The surface our binder covers is a compact one: two stretches of helix and the short loop that joins them. The helices present mostly hydrophobic side chains, while the loop is more polar and carries a negative charge. It belongs to a coiled-coil protein from Entamoeba histolytica, though our sequence may be just one domain.

Here is the target: MQTPENPEITELKNQLEQLKVQKNELVQKKEEIEKQKSSTYLKSLLQQQNKQINQNCSELISKLMSNEITFDEFSTKFIELKTNSHLNIMLMGK

And here is the starting binder, an antibody Fv: VH: QVQLQQSGAELVRPGASVTLSCKASGYDLSKNVAHWVKQTPVHGLEWIGTIVPVLGVTAYNQKFKGKAILTAGKSSSTAYMELRSLTSEDSAVYYCTGPIGFETYWGQGTLVTVSA VL: DVVMTQTPLSLPVSLGDQASISCRSSQSILDSNGNSTLHWYLQKPGQSPNLLIYKVSNRASGVPDRFSGSGSGTDFTLKISRVEAEDLGVYFCSQLYNESETFGGGTKLEIK

Predicted starting complex, target first:
């Protein structure tokens, strides 16, 4: 059984539809922000790792300049550190 | 055998610059460290700075920052030191030195005389 | 900065005497492996310094066994058991600390 809709009910339905649209827009914004935080977090971890790698490289250079390690010892460890740092830079570029 | 051969004596005027060289033979300087040392009767032996030739990285005694510049040749087993804005206080014998393993070798020294 | 203090400044001896030279650092000179980075050089008249002893007690190649080094902490000693004419000259101690090298003031070994 169908009756003509009350004008007040029609207005409430319009308001509800506008709220549903707003809700969907906010949900989409929330999902995009969560994606960005995840990518930003990974980049932050790689940056922190490279900061530690740079400190370790500086320590190796200091030990070499202080005659504490030989050049062969230095070069082996230094190449490993620089390889890992370069890999992290490449991963951050995605 | 292992040698550090330094460039010959220099007689220079105040305000000039001079570049000293240190050539390694019997080993590869690109696989080593080079140190520079100044000797005077008044101050004895003073470390000037250090270079890692393969990287071009340097460390300096604060006293010699702006006075000395350390470089290394890309295709030669040679380290260089430029001394800038020479004064009579720069008159000294300058040595290059470096390790092979844990033993340190010294060049013969280069006399620099700054004559007013 | 690490200060290296040598004593005596002059050491007159007769040939065949035992000689002893002291070097004191103003602070610890240990590397990351616990080794003291203390070295000894001899500069003969008209020559550049030459390494005698590295890391406190290790004789460099070709150095006679009459030269010995000892010490720990901040106090180090070079001994010559029987001084020969070729041992005359100025003795220096040195150390490396945090990329910085410092030298003692020298000890002149001379005939009295």

The prefixes H: and L: mark the heavy and light chains, and target residues have no prefix. Numbering is sequential along each chain. All the structures and binding effects we discuss are computed, not measured.

At the start, the heavy chain lies against I61, L64 and M65 on one helix and F71, F74 and F78 on the other. The light chain meets S62, M65 and S66, and both chains reach the loop, N67 to T70. Each round modifies the best design so far and is compared with it.

## Round 1: H:K31

Per the model, H:K31V probably lowers affinity a great deal. The lysine, in CDR-H1, rests against F71, and a short, branched valine may lack the reach to do the same. The variant has no reliable pose, so that is only an inference. We keep lysine.

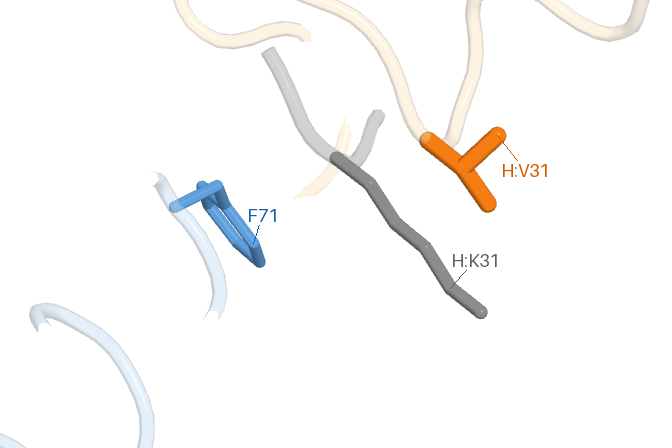
H:K31V beside F71, overlaid on the earlier pose, with the old side chain gray, the new one orange and target residues blue. Throughout, dashed lines are the polar contacts of just the one model drawn; the text counts only contacts that most of the models share.

## Round 2: H:V54 and H:V57

Next come H:V54T and H:V57P together, and predicted binding deteriorates. In CDR-H2, H:V54 touches F71, while H:V57 only grazes I61 and M65. Threonine puts a hydroxyl by an aromatic ring and proline constrains the backbone, but with two changes and no dependable pose, we cannot single out either. Both valines stay.

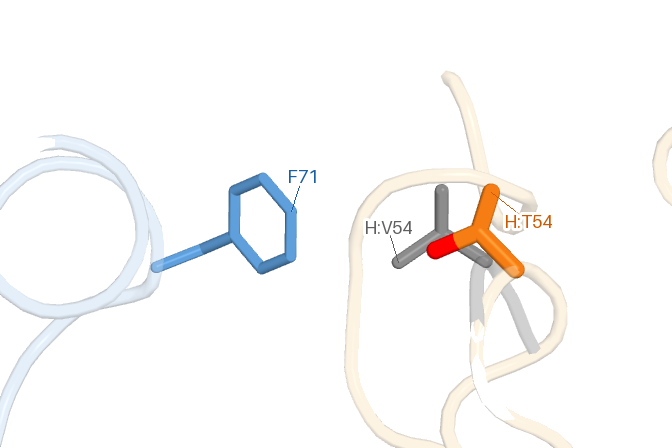
H:V54T near F71, overlaid on the earlier pose.

## Round 3: L:E99

Under L:E99M, the interface is expected to become much weaker. This CDR-L3 glutamate lies against S62 and M65 and makes a backbone hydrogen bond with S66. Methionine could in principle keep such contacts, so they don't explain the loss, and the variant's pose is too uncertain to help. Glutamate remains.

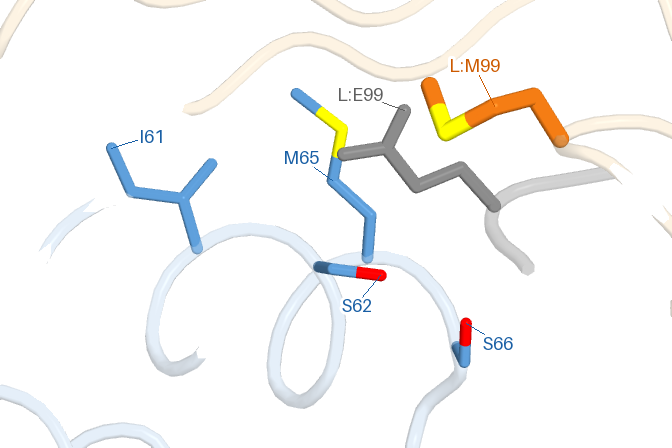
L:E99M with I61, S62, M65 and S66, overlaid on the earlier pose.

## Round 4: L:D31

The model suggests that L:D31N boosts affinity. The aspartate in CDR-L1 sits close to E68, negative against negative. Asparagine keeps the contact without the charge, which probably relieves repulsion. L:S32 loses a hydrogen bond to E68, but L:T37 gains one to the S66 backbone, H:V57 settles against M65, and H:F102 reaches I69. This becomes the best design so far.

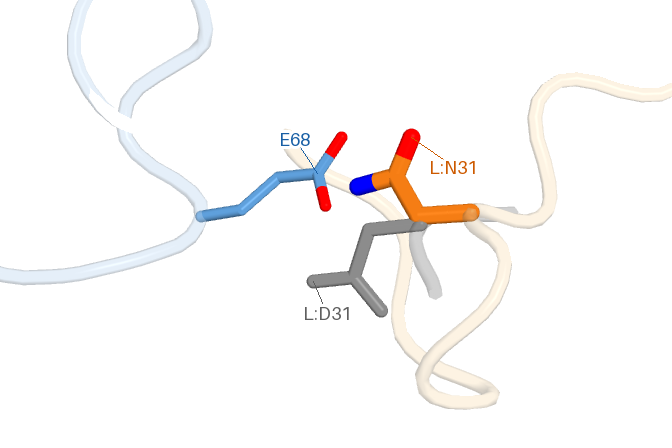
L:D31N beside E68, with the old binder overlaid on the new pose.

## Round 5: H:P99

For H:P99H, computed binding is essentially unchanged. Proline at this CDR-H3 position touches N67, and so does histidine, whose polar ring finds no new hydrogen bond to the target. We stay with proline.

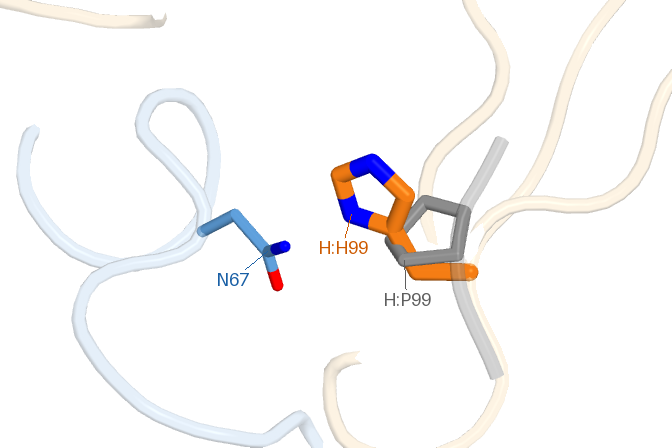
H:P99H next to N67.

## Round 6: H:S30

With H:S30L, the predicted interface is neither stronger nor weaker. Serine in CDR-H1 just brushes F71, and leucine does no more. Extra hydrophobic surface presumably earns little this far out on the rim, and serine stays.

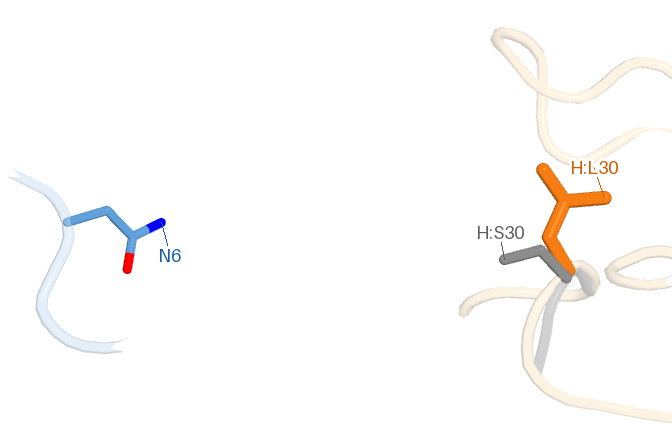
H:S30L with the target's N6.

## Round 7: L:L96

According to the model, L:L96F probably leaves affinity about where it is. The CDR-L3 leucine contacts S66, and phenylalanine adds M65. Around it, L:N33 and L:T37 gain contacts with E68, but L:T37 loses its hydrogen bond, and H:V57 and L:E99 lose their packing on M65. Gains and losses seem to cancel, so we keep leucine.

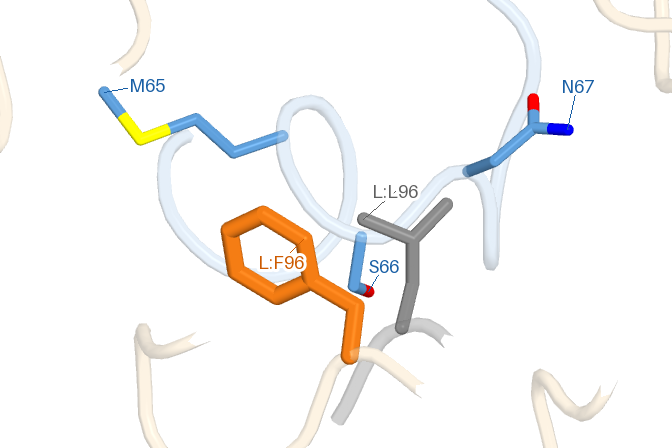
L:L96F with M65, S66 and N67.

## Round 8: H:K31

Now H:K31R, and predicted binding holds steady. Arginine keeps the F71 contact and adds a salt bridge to D72, perhaps too exposed to count for much. Set beside valine, this suggests the position suits a long, positively charged side chain. Lysine is retained.

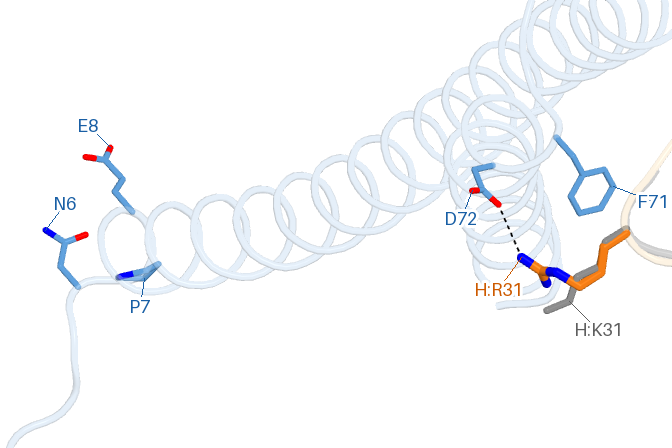
H:K31R with F71 and D72, along with N6, P7 and E8.

## Round 9: H:A59 and L:L96

Under H:A59G and L:L96Y, the modelled interface becomes weaker. Glycine removes the methyl group that CDR-H2 sets against M65. Tyrosine touches M65 and S66, as phenylalanine did, but L:T37 and L:E99 both lose hydrogen bonds to S66, and L:E99 comes away from M65. Either change could be responsible, and neither goes forward.

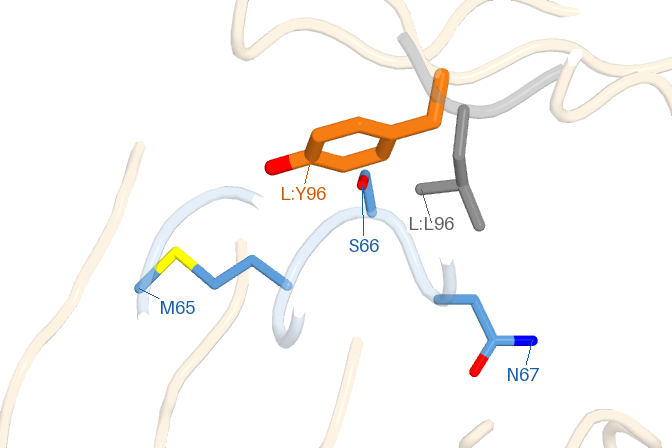
L:L96Y with M65, S66 and N67.

## Round 10: L:T37 and L:L96

Per the model, L:T37S with L:L96Q probably raises affinity. Threonine in CDR-L1 hydrogen-bonds to the S66 backbone and leans on N67; the smaller serine bonds to the backbone of both. Glutamine keeps leucine's contact with S66, and L:K55 gains a bond to the N67 backbone. The pair seems to fit this polar turn more closely, though we cannot divide the credit. Both join the best design so far.

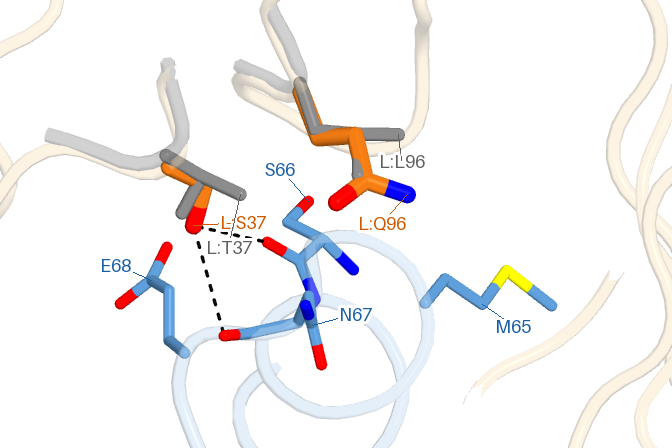
L:T37S and L:L96Q with M65, S66, N67 and E68.

## Round 11: H:V57

For H:V57W, predicted binding deteriorates sharply. Valine only skims I61 and M65, whereas tryptophan presses on both. But H:V52 loses M65, and L:S37 and L:K55 lose their bonds to the N67 backbone. The large ring probably shifts the binder, buying local contact at the expense of the loop. Valine stays.

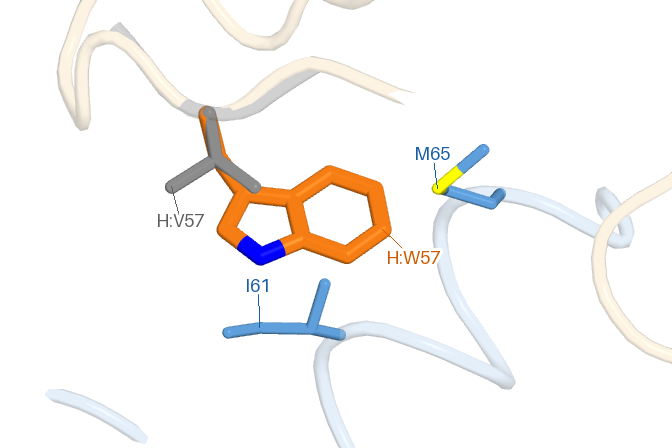
H:V57W with I61 and M65, the old binder overlaid on the new pose.

## Round 12: H:L55

With H:L55I, the interface is expected to be about as strong as before. This CDR-H2 leucine spans both helices, touching I61, F74 and F78. Isoleucine gives up F74 but holds the other two, apparently enough for a side chain of the same size and character. We keep leucine.

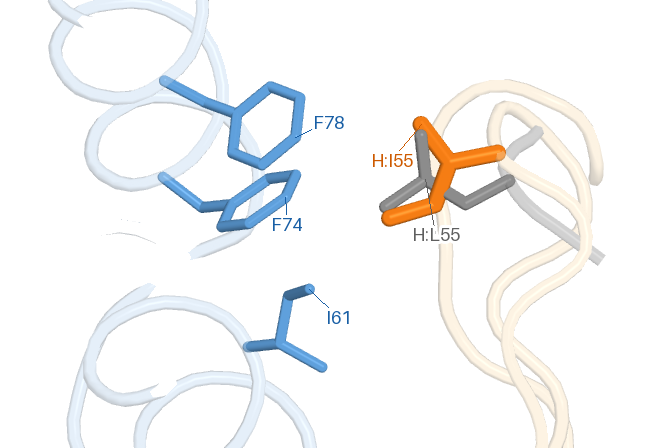
H:L55I among I61, F74 and F78.

## Round 13: H:K31

Tried on the updated design, H:K31R again probably does not alter affinity, the model says. Arginine lies on F71 just as lysine does, this time without the D72 salt bridge. That supports the idea that the bridge matters little, and lysine remains.

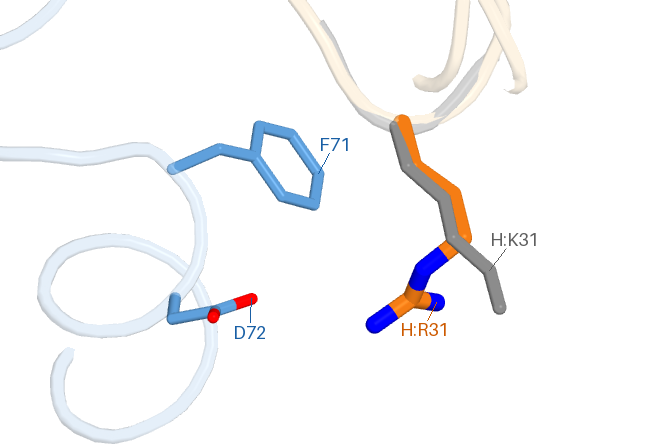
H:K31R near F71 and D72.

## Round 14: H:T104

We come to H:T104Y, and computed binding improves. Threonine in CDR-H3 makes no consistent contact with the target. Tyrosine is long enough to reach N67, which also gains a hydrogen bond from L:H39. The ring plausibly fills spare room and steadies N67 between the two chains. We have a new best design so far.

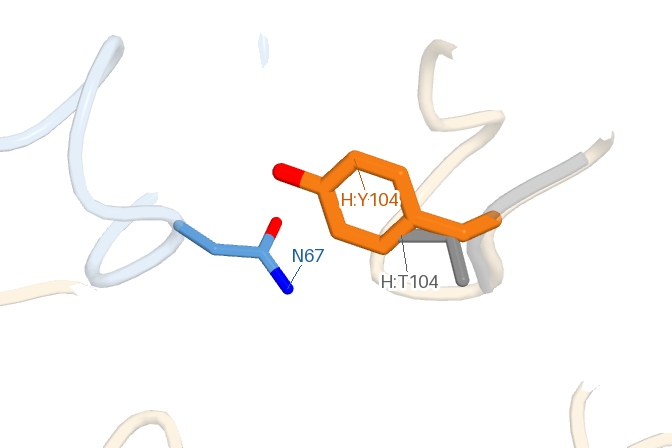
H:T104Y next to N67.

## Round 15: L:K55 and L:Q96

Under L:K55R and L:Q96D, the predicted interface becomes far weaker. The CDR-L2 lysine bonds to the N67 backbone, while arginine finds no lasting contact. Aspartate still touches S66 and adds a backbone hydrogen bond there. L:S32 bonds to E68 again, but H:F102 loses its contact with that residue. The missing lysine bond or the new negative charge near an acidic loop could be the cause. We keep neither change.

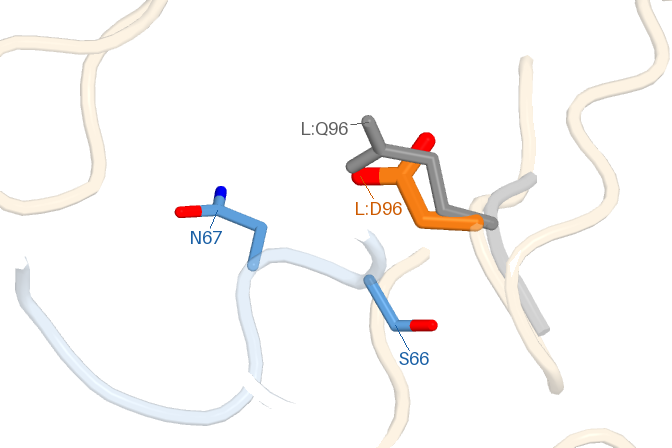
L:Q96D with S66 and N67, the old binder overlaid on the new pose.

## Round 16: H:V52

By the model's estimate, H:V52Y lowers affinity drastically. The CDR-H2 valine nestles against L64 and M65, where a tyrosine probably has no room. No trustworthy pose emerges to confirm that, and valine stays.

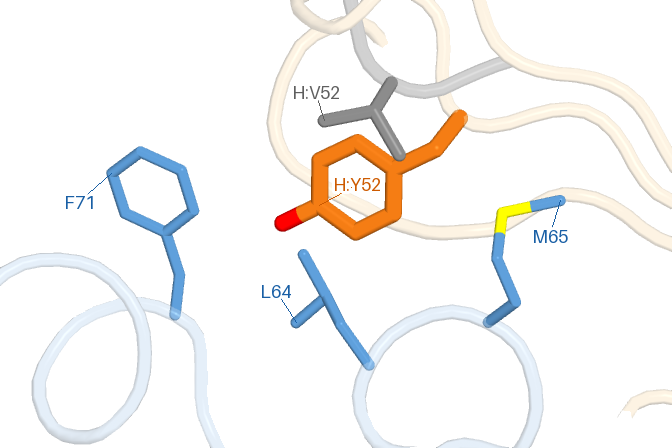
H:V52Y with L64, M65 and F71.

## Round 17: H:L55

For H:L55Y, predicted binding falls steeply. Tyrosine keeps leucine's contacts with F74 and F78, reaches I79 and hydrogen-bonds to S75, but lets go of I61. H:V52 moves from L64 and M65 to F71 and F74, and M65 trades H:A59 for H:W47. Unlike isoleucine, the larger ring seems to push CDR-H2 out of its seat. Leucine remains.

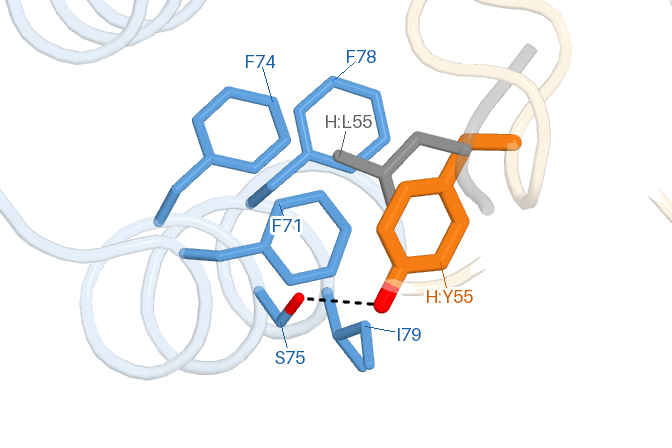
H:L55Y with F71, F74, S75, F78 and I79, the old binder overlaid on the new pose.

## What the predictions favor

The best design overall is the one from round 14, carrying L:D31N, L:T37S, L:L96Q and H:T104Y. It is predicted to bind far better than the start, with moderate confidence in its modelled interface.

Here is its sequence: VH: QVQLQQSGAELVRPGASVTLSCKASGYDLSKNVAHWVKQTPVHGLEWIGTIVPVLGVTAYNQKFKGKAILTAGKSSSTAYMELRSLTSEDSAVYYCTGPIGFEYYWGQGTLVTVSA VL: DVVMTQTPLSLPVSLGDQASISCRSSQSILNSNGNSSLHWYLQKPGQSPNLLIYKVSNRASGVPDRFSGSGSGTDFTLKISRVEAEDLGVYFCSQQYNESETFGGGTKLEIK

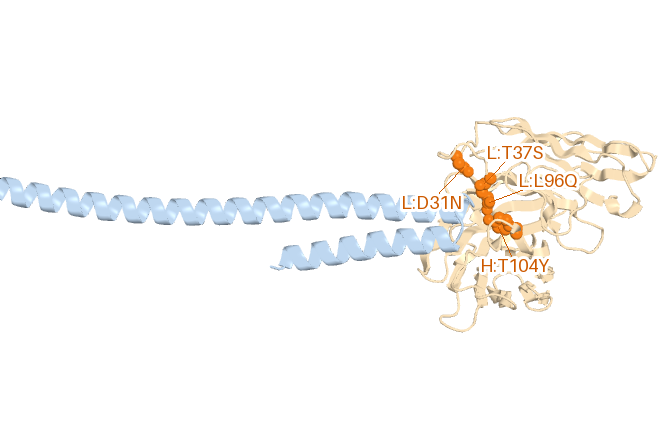
The whole final complex, with the target pale blue, the binder pale orange and side chains that differ from the start as orange spheres.

So what does this target want? On the helices, the predictions favor modest aliphatic side chains: valine at H:52 and H:57 for I61, L64 and M65, and leucine or isoleucine at H:55 to reach across to F78. Beside F71, they favor lysine or arginine at H:31, and beside S62 and M65, glutamate at L:99.

The predicted gains come around S66, N67 and E68. There the model prefers a neutral residue at L:31, serine at L:37 paired with glutamine at L:96, and tyrosine at H:104, with H:F102 lying along the loop and L:H39 and L:K55 bonding to N67.

The things to avoid are a negative charge facing E68, bulky aromatics at H:52, H:55 or H:57, and new contacts that cost the hydrogen bonds to the S66 and N67 backbone.